User: The site on bacterial GlcG protein combines exposed hydrophobic side chains with several arginines. How does a minibinder cover a greasy surface while also satisfying those charges?

Target sequence: MPEVTLKQSEIIIDAILARGRELDCRPLSVAVTDPGARVKAFKKDDGSAMMRFEMAMGKAHAALALGRSSSLVRERTEARPLFMNYLIDASGGRIFPEGGGRLIRDERGEVIGAVGVTGDTEARDEELAAHGIRAAGLKTDEDCAALGKHVRLKN

Starting binder, 84 residues: SRELREEVSRRLAELKAELEAAGGDPARERAVLREIVKAALRLLLARGNVDFDDEEEVARKAAEILAENGLNITVETLMRLFSE

Predicted structure:
């Protein structure tokens, strides 16, 4: 079963951090996980706040748990807060429903891991996640949808 | 895991007793029902075999877990808890 490699994970993380510096972002933290939400690689830039590992992992886990970007998980949470509170509680707090978490897909559209980005605005974190995935030659949900693959883009 | 299933079963037995004791007190009964739902959802998340966007399917699967543990709570009741 294919899963994101350590080398691909390092490319994703380094591309995100480099792009963040180009854009003068606040200090970023980036995690890449395998499909079971176990950490594959993580970097925390200098000046990042204490909880950034947990936040990055929680965004990646949210994407894997609900099969869509963590920004869509946030939209779901805003629309159905009581239901989502049950899920967040049941996960042990490991669903962090804010943008910056994205599924990593291969060319066939299969999920091979997830990335979680935290440190700047939600919209910036989300764009940076997509940038890193593409820099490694891998695909986002939107990239797969554009190729006609069956992926979740609805909230 | 076997450990999670055992932990959830013990928790549900405690909650069943609390639900029986809450009879005639709707606010307490609802609070206990919420805890029952949370316990069942812990197993559903670990199994990963349900579409969490389909809240009725989540309710049906949760009701199955609850029935296995001696709690006969309707899908309608569970759906109401998801909305309140």
């Amino acid at each position: 079963m294919p899963e994101v490699t350590l080398k691909q994970s390092e490319i994703i993380i380094d591309a995100i951090l480099a792009r963040g510096r180009e854009l003068d972002c606040r200090p970023l933290s980036v995690a890449v996980t395998d499909p079971g939400a176990r950490v594959k690689a993580f970097k925390k830039d200098d000046g990042s706040a204490m909880m950034r590992f947990e936040m990055a992992m929680g965004k990646a886990h949210a994407a894997l748990a609900l099969g869509r970007s963590s920004s869509l998980v946030r939209e779901r949470t805003e629309a159905r807060p009581l239901f989502m509170n049950y899920l967040i509680d049941a996960s042990g707090g490991r669903i962090f429903p804010e943008g910056g978490g994205r599924l990593i897909r291969d060319e066939r559209g299969e999920v091979i891991g997830a990335v979680g980005v935290t440190g700047d605005t939600e919209a910036r974190d989300e764009e940076l996640a997509a940038h890193g995935i593409r820099a490694a030659g891998l695909k986002t949900d939107e990239d797969c949808a554009a190729l006609g693959k069956h992926v979740r883009l609805k909230n | 895991s076997r450990e999670l299933r055992e932990e959830v079963s013990r928790r549900l037995a405690e909650l069943k007793a609390e639900l029986e004791a809450a009879g005639g007190d709707p606010a307490r009964e609802r609070a206990v029902l919420r805890e029952i739902v949370k316990a069942a959802l812990r197993l559903l998340l670990a199994r990963g075999n349900v579409d969490f966007d389909d809240e009725e399917e989540v309710a049906r699967k949760a009701a199955e877990i609850l029935a296995e543990n001696g709690l006969n709570i309707t899908v309608e009741t569970l759906m109401r808890l998801f909305s309140e």

Model: The starting binder lays its second helix against target Tyr86, Leu87 and Ala90, while its Asp53 and Glu55 pair with the arginines. All structures and outcomes here are computed rather than measured, so real binding may differ.

User: Is the target bound less tightly after changing binder leucine 41 to valine?

Model: No, it is predicted to be bound about equally tightly. Leu41, in the second helix, rests on target Tyr86. Valine keeps that contact and adds target Ala90, while binder Phe52 loses target Leu66, so the changes may cancel. The starting design remains the incumbent, the best so far.

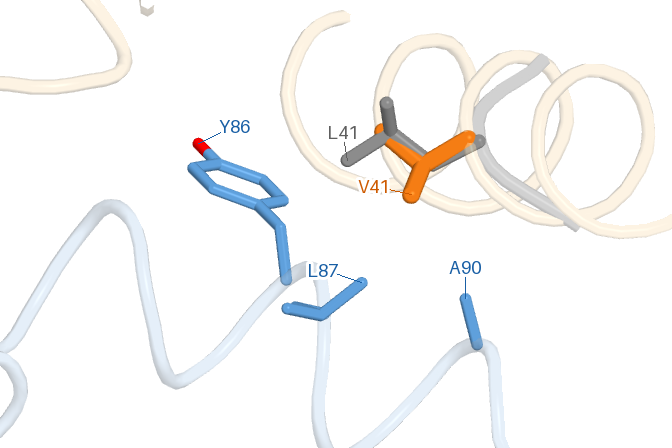
Leucine 41 to valine beside target Tyr86, Leu87 and Ala90, with the old side chain gray, the new one orange and target residues blue. Only one of the repeated predictions is pictured each time, with dashes for its possible hydrogen bonds; the discussion ignores those that don't recur across predictions.

User: Does the phenylalanine 82 to valine variant lose or gain affinity?

Model: It loses predicted affinity. Binder Phe82, in the fourth helix, lies against target Phe83 and Tyr86. The variant has no reliable modelled placement, but valine is probably too small to cover both rings.

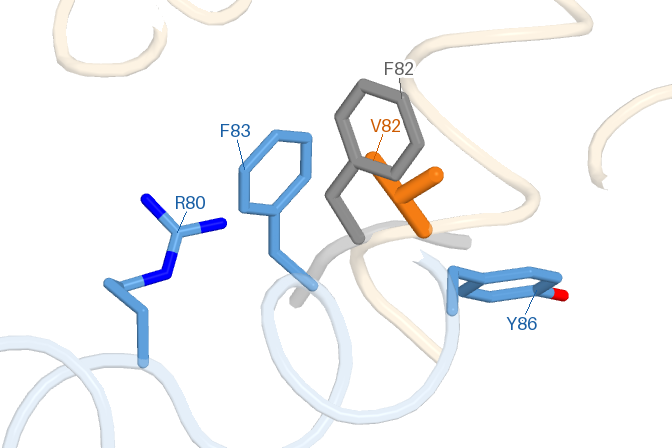
Phenylalanine 82 to valine, with target Arg80, Phe83 and Tyr86.

User: How does lysine 38 to tyrosine fare against the incumbent?

Model: It fares far worse in the prediction. Lys38, in the binder's second helix, forms a salt bridge with target Asp89. Tyrosine's bulky ring may fit poorly here, though the complex is too uncertain to show that.

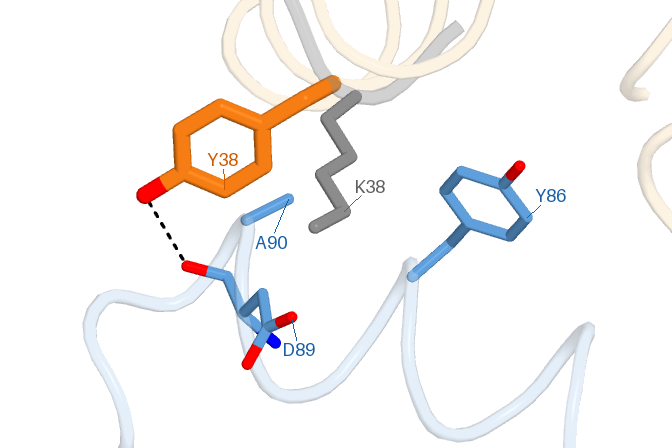
Lysine 38 to tyrosine, with target Tyr86, Asp89 and Ala90.

User: Is binding weaker with both phenylalanine 82 to tryptophan and serine 83 to glutamate?

Model: No, it is predicted to be tighter. Binder Trp82 keeps target Phe83 and Tyr86 and also reaches target Leu82. In the adjoining binder loop, Ser83's hydrogen bond to target Arg80 gives way to glancing contacts from Glu83. The larger ring plausibly buries more surface, but the substitutions cannot be credited separately. Both enter the incumbent.

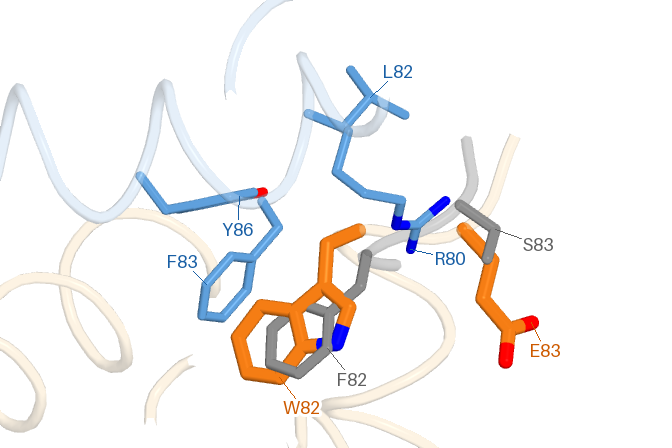
Phenylalanine 82 to tryptophan and serine 83 to glutamate, with target Arg80, Leu82, Phe83 and Tyr86.

User: Does leucine 81 to tryptophan raise or lower affinity?

Model: It lowers computed affinity sharply. Leu81, in the binder's fourth helix, sits against target Tyr86, whereas tryptophan only grazes target Tyr86 and Leu82. The bigger side chain apparently cannot settle where leucine does.

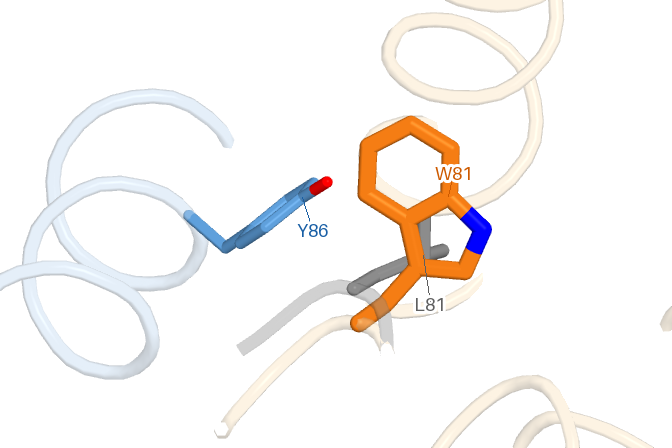
Leucine 81 to tryptophan, with target Tyr86.

User: How does the leucine 45 to glutamine variant compare?

Model: It is predicted to do far worse. From the second helix, binder Leu45 covers target Leu87, Ala90 and Ser91. Glutamine retains only Ser91, hydrogen bonding to its backbone, which seems poor compensation for the lost hydrophobic packing.

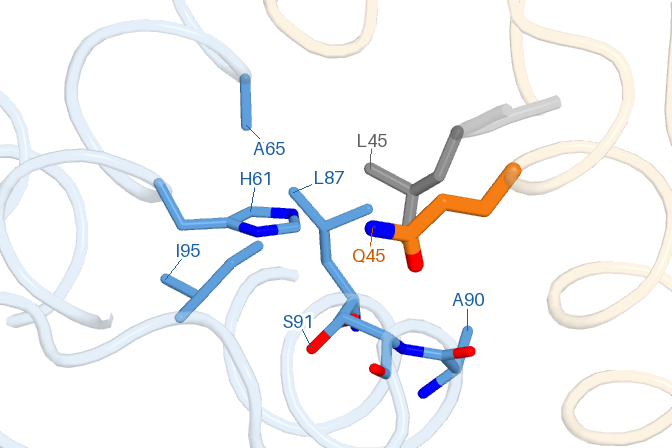
Leucine 45 to glutamine, with target residues including Leu87, Ala90 and Ser91.

User: Is the target held less tightly after tryptophan 82 to phenylalanine plus glutamate 84 to glutamine?

Model: Yes, less tightly, by prediction. The smaller ring loses target Leu82, which the binder's terminal residue 84 merely brushes in either form. That points toward the ring as the cause, although the removed charge could also matter.

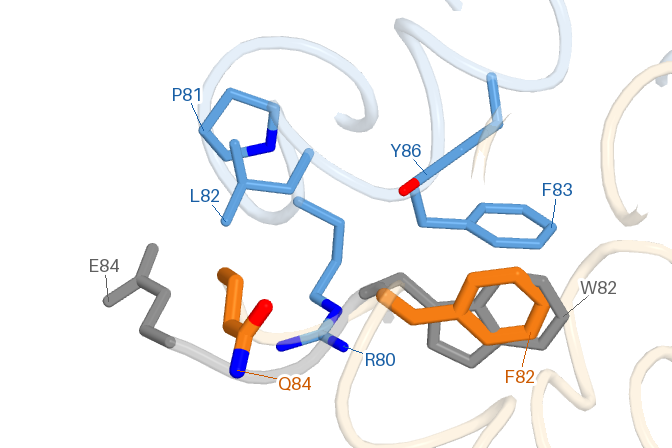
Tryptophan 82 to phenylalanine and glutamate 84 to glutamine, with target residues including Leu82, Phe83 and Tyr86.

User: Does phenylalanine 52 to leucine lose or gain affinity?

Model: It gains predicted affinity. Phe52, in a binder loop, touches target Leu87 and makes a backbone hydrogen bond to target Arg76. Leucine gives up that bond but nestles against target Ala65, Leu66 and Leu87, suggesting a better fit to this aliphatic patch. Leu52 is carried forward.

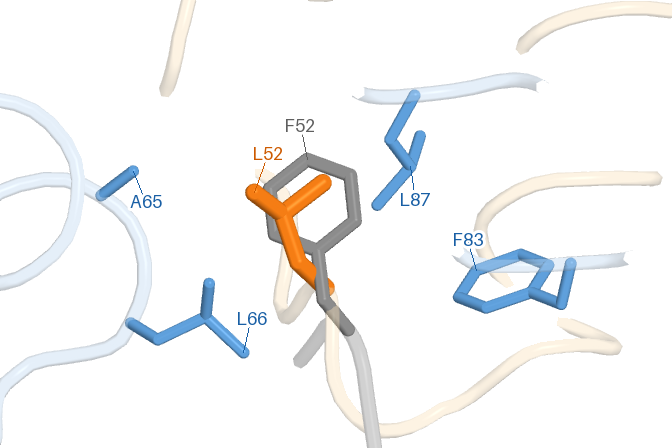
Phenylalanine 52 to leucine, with target Ala65, Leu66, Phe83 and Leu87.

User: How does leucine 41 to isoleucine fare?

Model: It fares worse, as modelled. In this incumbent, binder Leu41 reaches target Tyr86 and Leu87, while isoleucine meets only target Ala90. The two are the same size, so branching nearer the backbone probably directs the bulk elsewhere.

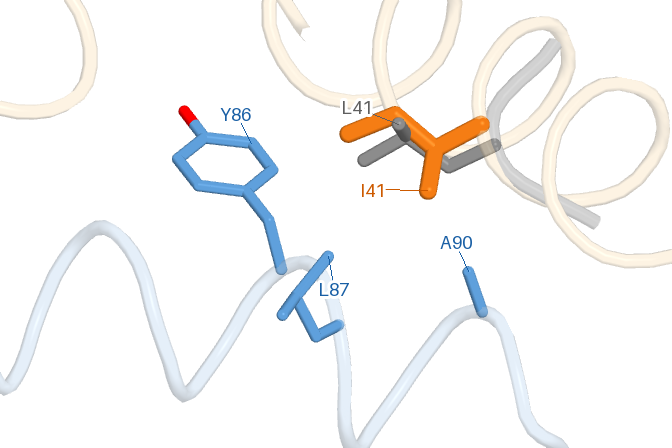
Leucine 41 to isoleucine, with target Tyr86, Leu87 and Ala90.

User: Does glutamate 84 to isoleucine loosen binding?

Model: Yes, binding is expected to be looser. Binder Glu84 skims target Leu82, and isoleucine only skims target Arg80 and Phe83. Elsewhere, binder Glu55 loses target Phe83, and binder Glu83 replaces Trp82 against target Leu82. The cost may therefore be indirect.

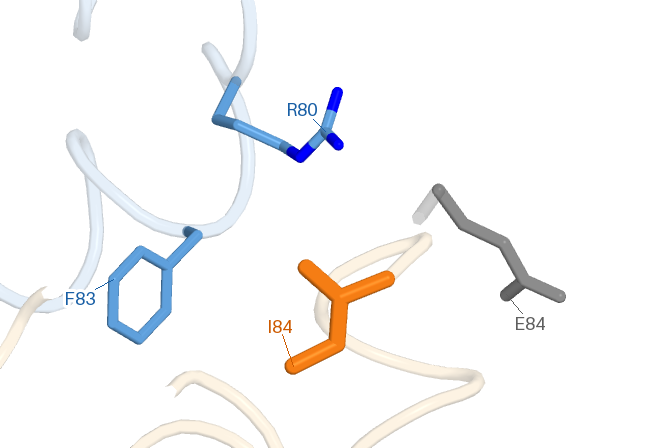
Glutamate 84 to isoleucine, with the old binder overlaid on the new pose beside target Arg80 and Phe83.

User: Is affinity lost or gained with leucine 52 to tryptophan?

Model: Modelled affinity is lost. Tryptophan keeps target Leu66 and Leu87, adds target Phe83, and makes hydrogen bonds involving backbone with target Ala65 and Arg76. However, binder Leu41 loses target Leu87 and binder Leu45 loses target Ala90. The large ring may win its contacts at the second helix's expense.

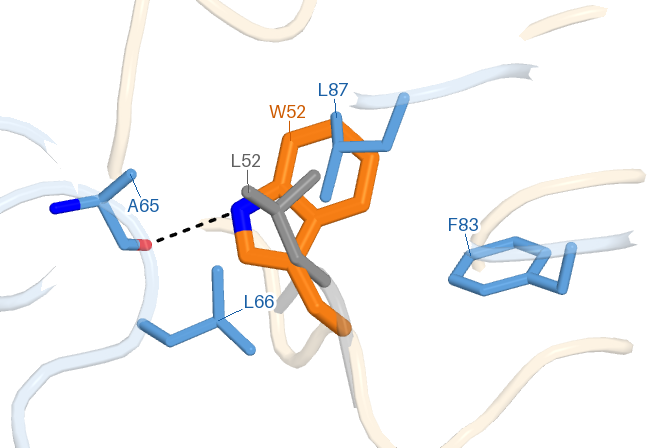
Leucine 52 to tryptophan, with target Ala65, Leu66, Phe83 and Leu87.

User: How does leucine 41 to valine fare in the present incumbent?

Model: It is predicted to fare far worse. Valine exchanges target Tyr86 and Leu87 for Ala90, and binder Trp82 loses target Leu82. In the starting design, where this substitution is about neutral, valine still reaches Tyr86. Its cost seems to depend on whether the surrounding design preserves that contact.

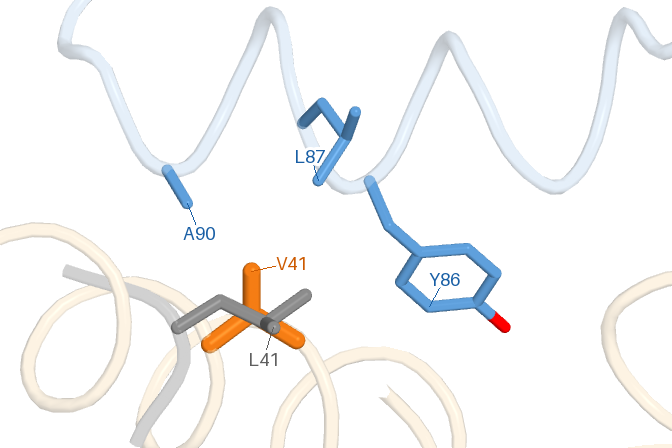
Leucine 41 to valine, with target Tyr86, Leu87 and Ala90.

User: Is the target bound less tightly after glutamate 55 to tryptophan?

Model: Yes, much less tightly in the prediction. Glu55, in the binder's third helix, forms salt bridges with target Arg76 and Arg80 and leans on target Phe83. No dependable arrangement emerges for the variant, but losing those charge pairs is a likely cause.

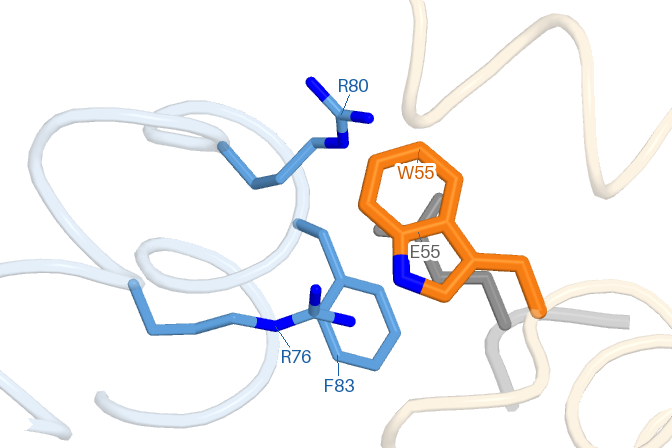
Glutamate 55 to tryptophan, with target Arg76, Arg80 and Phe83.

User: Does leucine 52 to tyrosine, together with tryptophan 82 to phenylalanine, lose or gain affinity?

Model: The pair loses computed affinity. Binder Tyr52 gains a backbone hydrogen bond to target Arg76 but leaves target Ala65 and Leu66. Binder Phe82 lacks tryptophan's contact with target Leu82 and its backbone hydrogen bond to target Arg80. Binder Leu41 also loses target Leu87. Either substitution could be responsible.

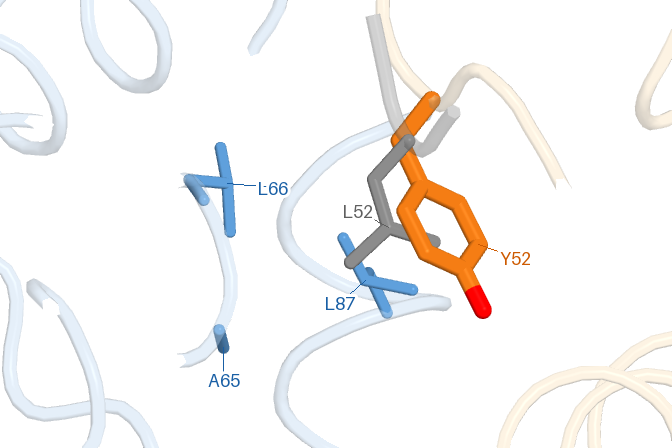
Leucine 52 to tyrosine, with target Ala65, Leu66 and Leu87.

User: How does lysine 38 to isoleucine compare with the incumbent?

Model: It is predicted to do better. Isoleucine gives up lysine's contact with target Tyr86 and salt bridge to target Asp89, lying against Asp89 and Ala90 instead. Binder Arg34 now pairs with Asp89 and hydrogen bonds to target Asn85. This handover apparently outweighs binder Leu41 losing target Leu87 and binder Trp82 losing target Leu82. Ile38 joins the incumbent.

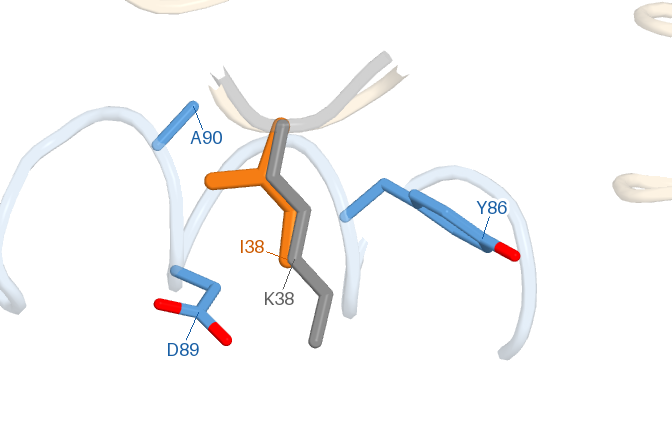
Lysine 38 to isoleucine, with target Tyr86, Asp89 and Ala90.

User: Is binding weaker after leucine 52 to phenylalanine with tryptophan 82 to phenylalanine?

Model: Yes, it is expected to be far weaker. Both positions keep their packing partners. Binder residue 52 gains a backbone hydrogen bond to target Arg76, and binder residue 82 loses one to target Arg80. These contacts do not explain so large a drop.

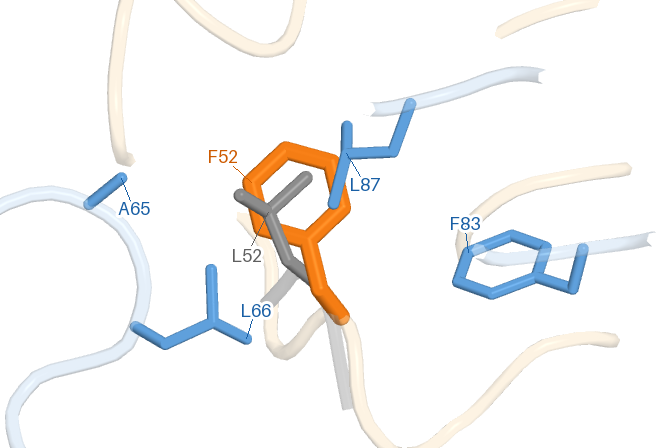
Leucine 52 to phenylalanine, with target Ala65, Leu66, Phe83 and Leu87.

User: Which design is best overall?

Model: The binder carrying Ile38, Leu52, Trp82 and Glu83. It is predicted to bind far better than the starting design, and its interface is modelled with confidence.

Final binder: SRELREEVSRRLAELKAELEAAGGDPARERAVLREIVIAALRLLLARGNVDLDDEEEVARKAAEILAENGLNITVETLMRLWEE

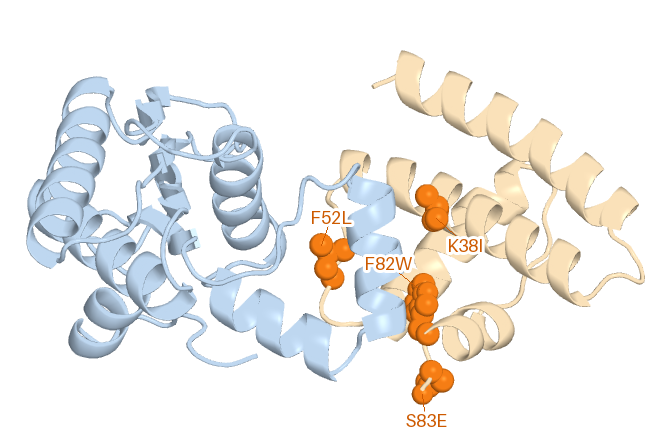
The final complex, with the target pale blue, the binder pale orange and side chains that differ from the start as orange spheres.

User: What does this target want from a binder?

Model: The predictions favor closely fitted hydrophobic side chains bordered by complementary charges. On the binder's second helix, that means leucine at 41 against target Tyr86, leucine at 45 over target Leu87 and Ala90, and isoleucine at 38, with Arg34 pairing with target Asp89. Leucine at binder position 52 suits target Leu66 and Leu87. In the fourth helix, they favor leucine at 81 and a large aromatic at 82 over target Phe83 and Tyr86, probably tryptophan, though its advantage is never isolated. Binder Asp53, which is never varied, meets target Arg68, Arg76 and Arg152, while binder Glu55 meets target Arg76 and Arg80.

In the binder, the predictions disfavor aromatic bulk at 38, 52 and 81, branching near the backbone at 41, polar glutamine at 45, a small side chain at 82, and trading the acid at 55 or 84 for a hydrophobic residue.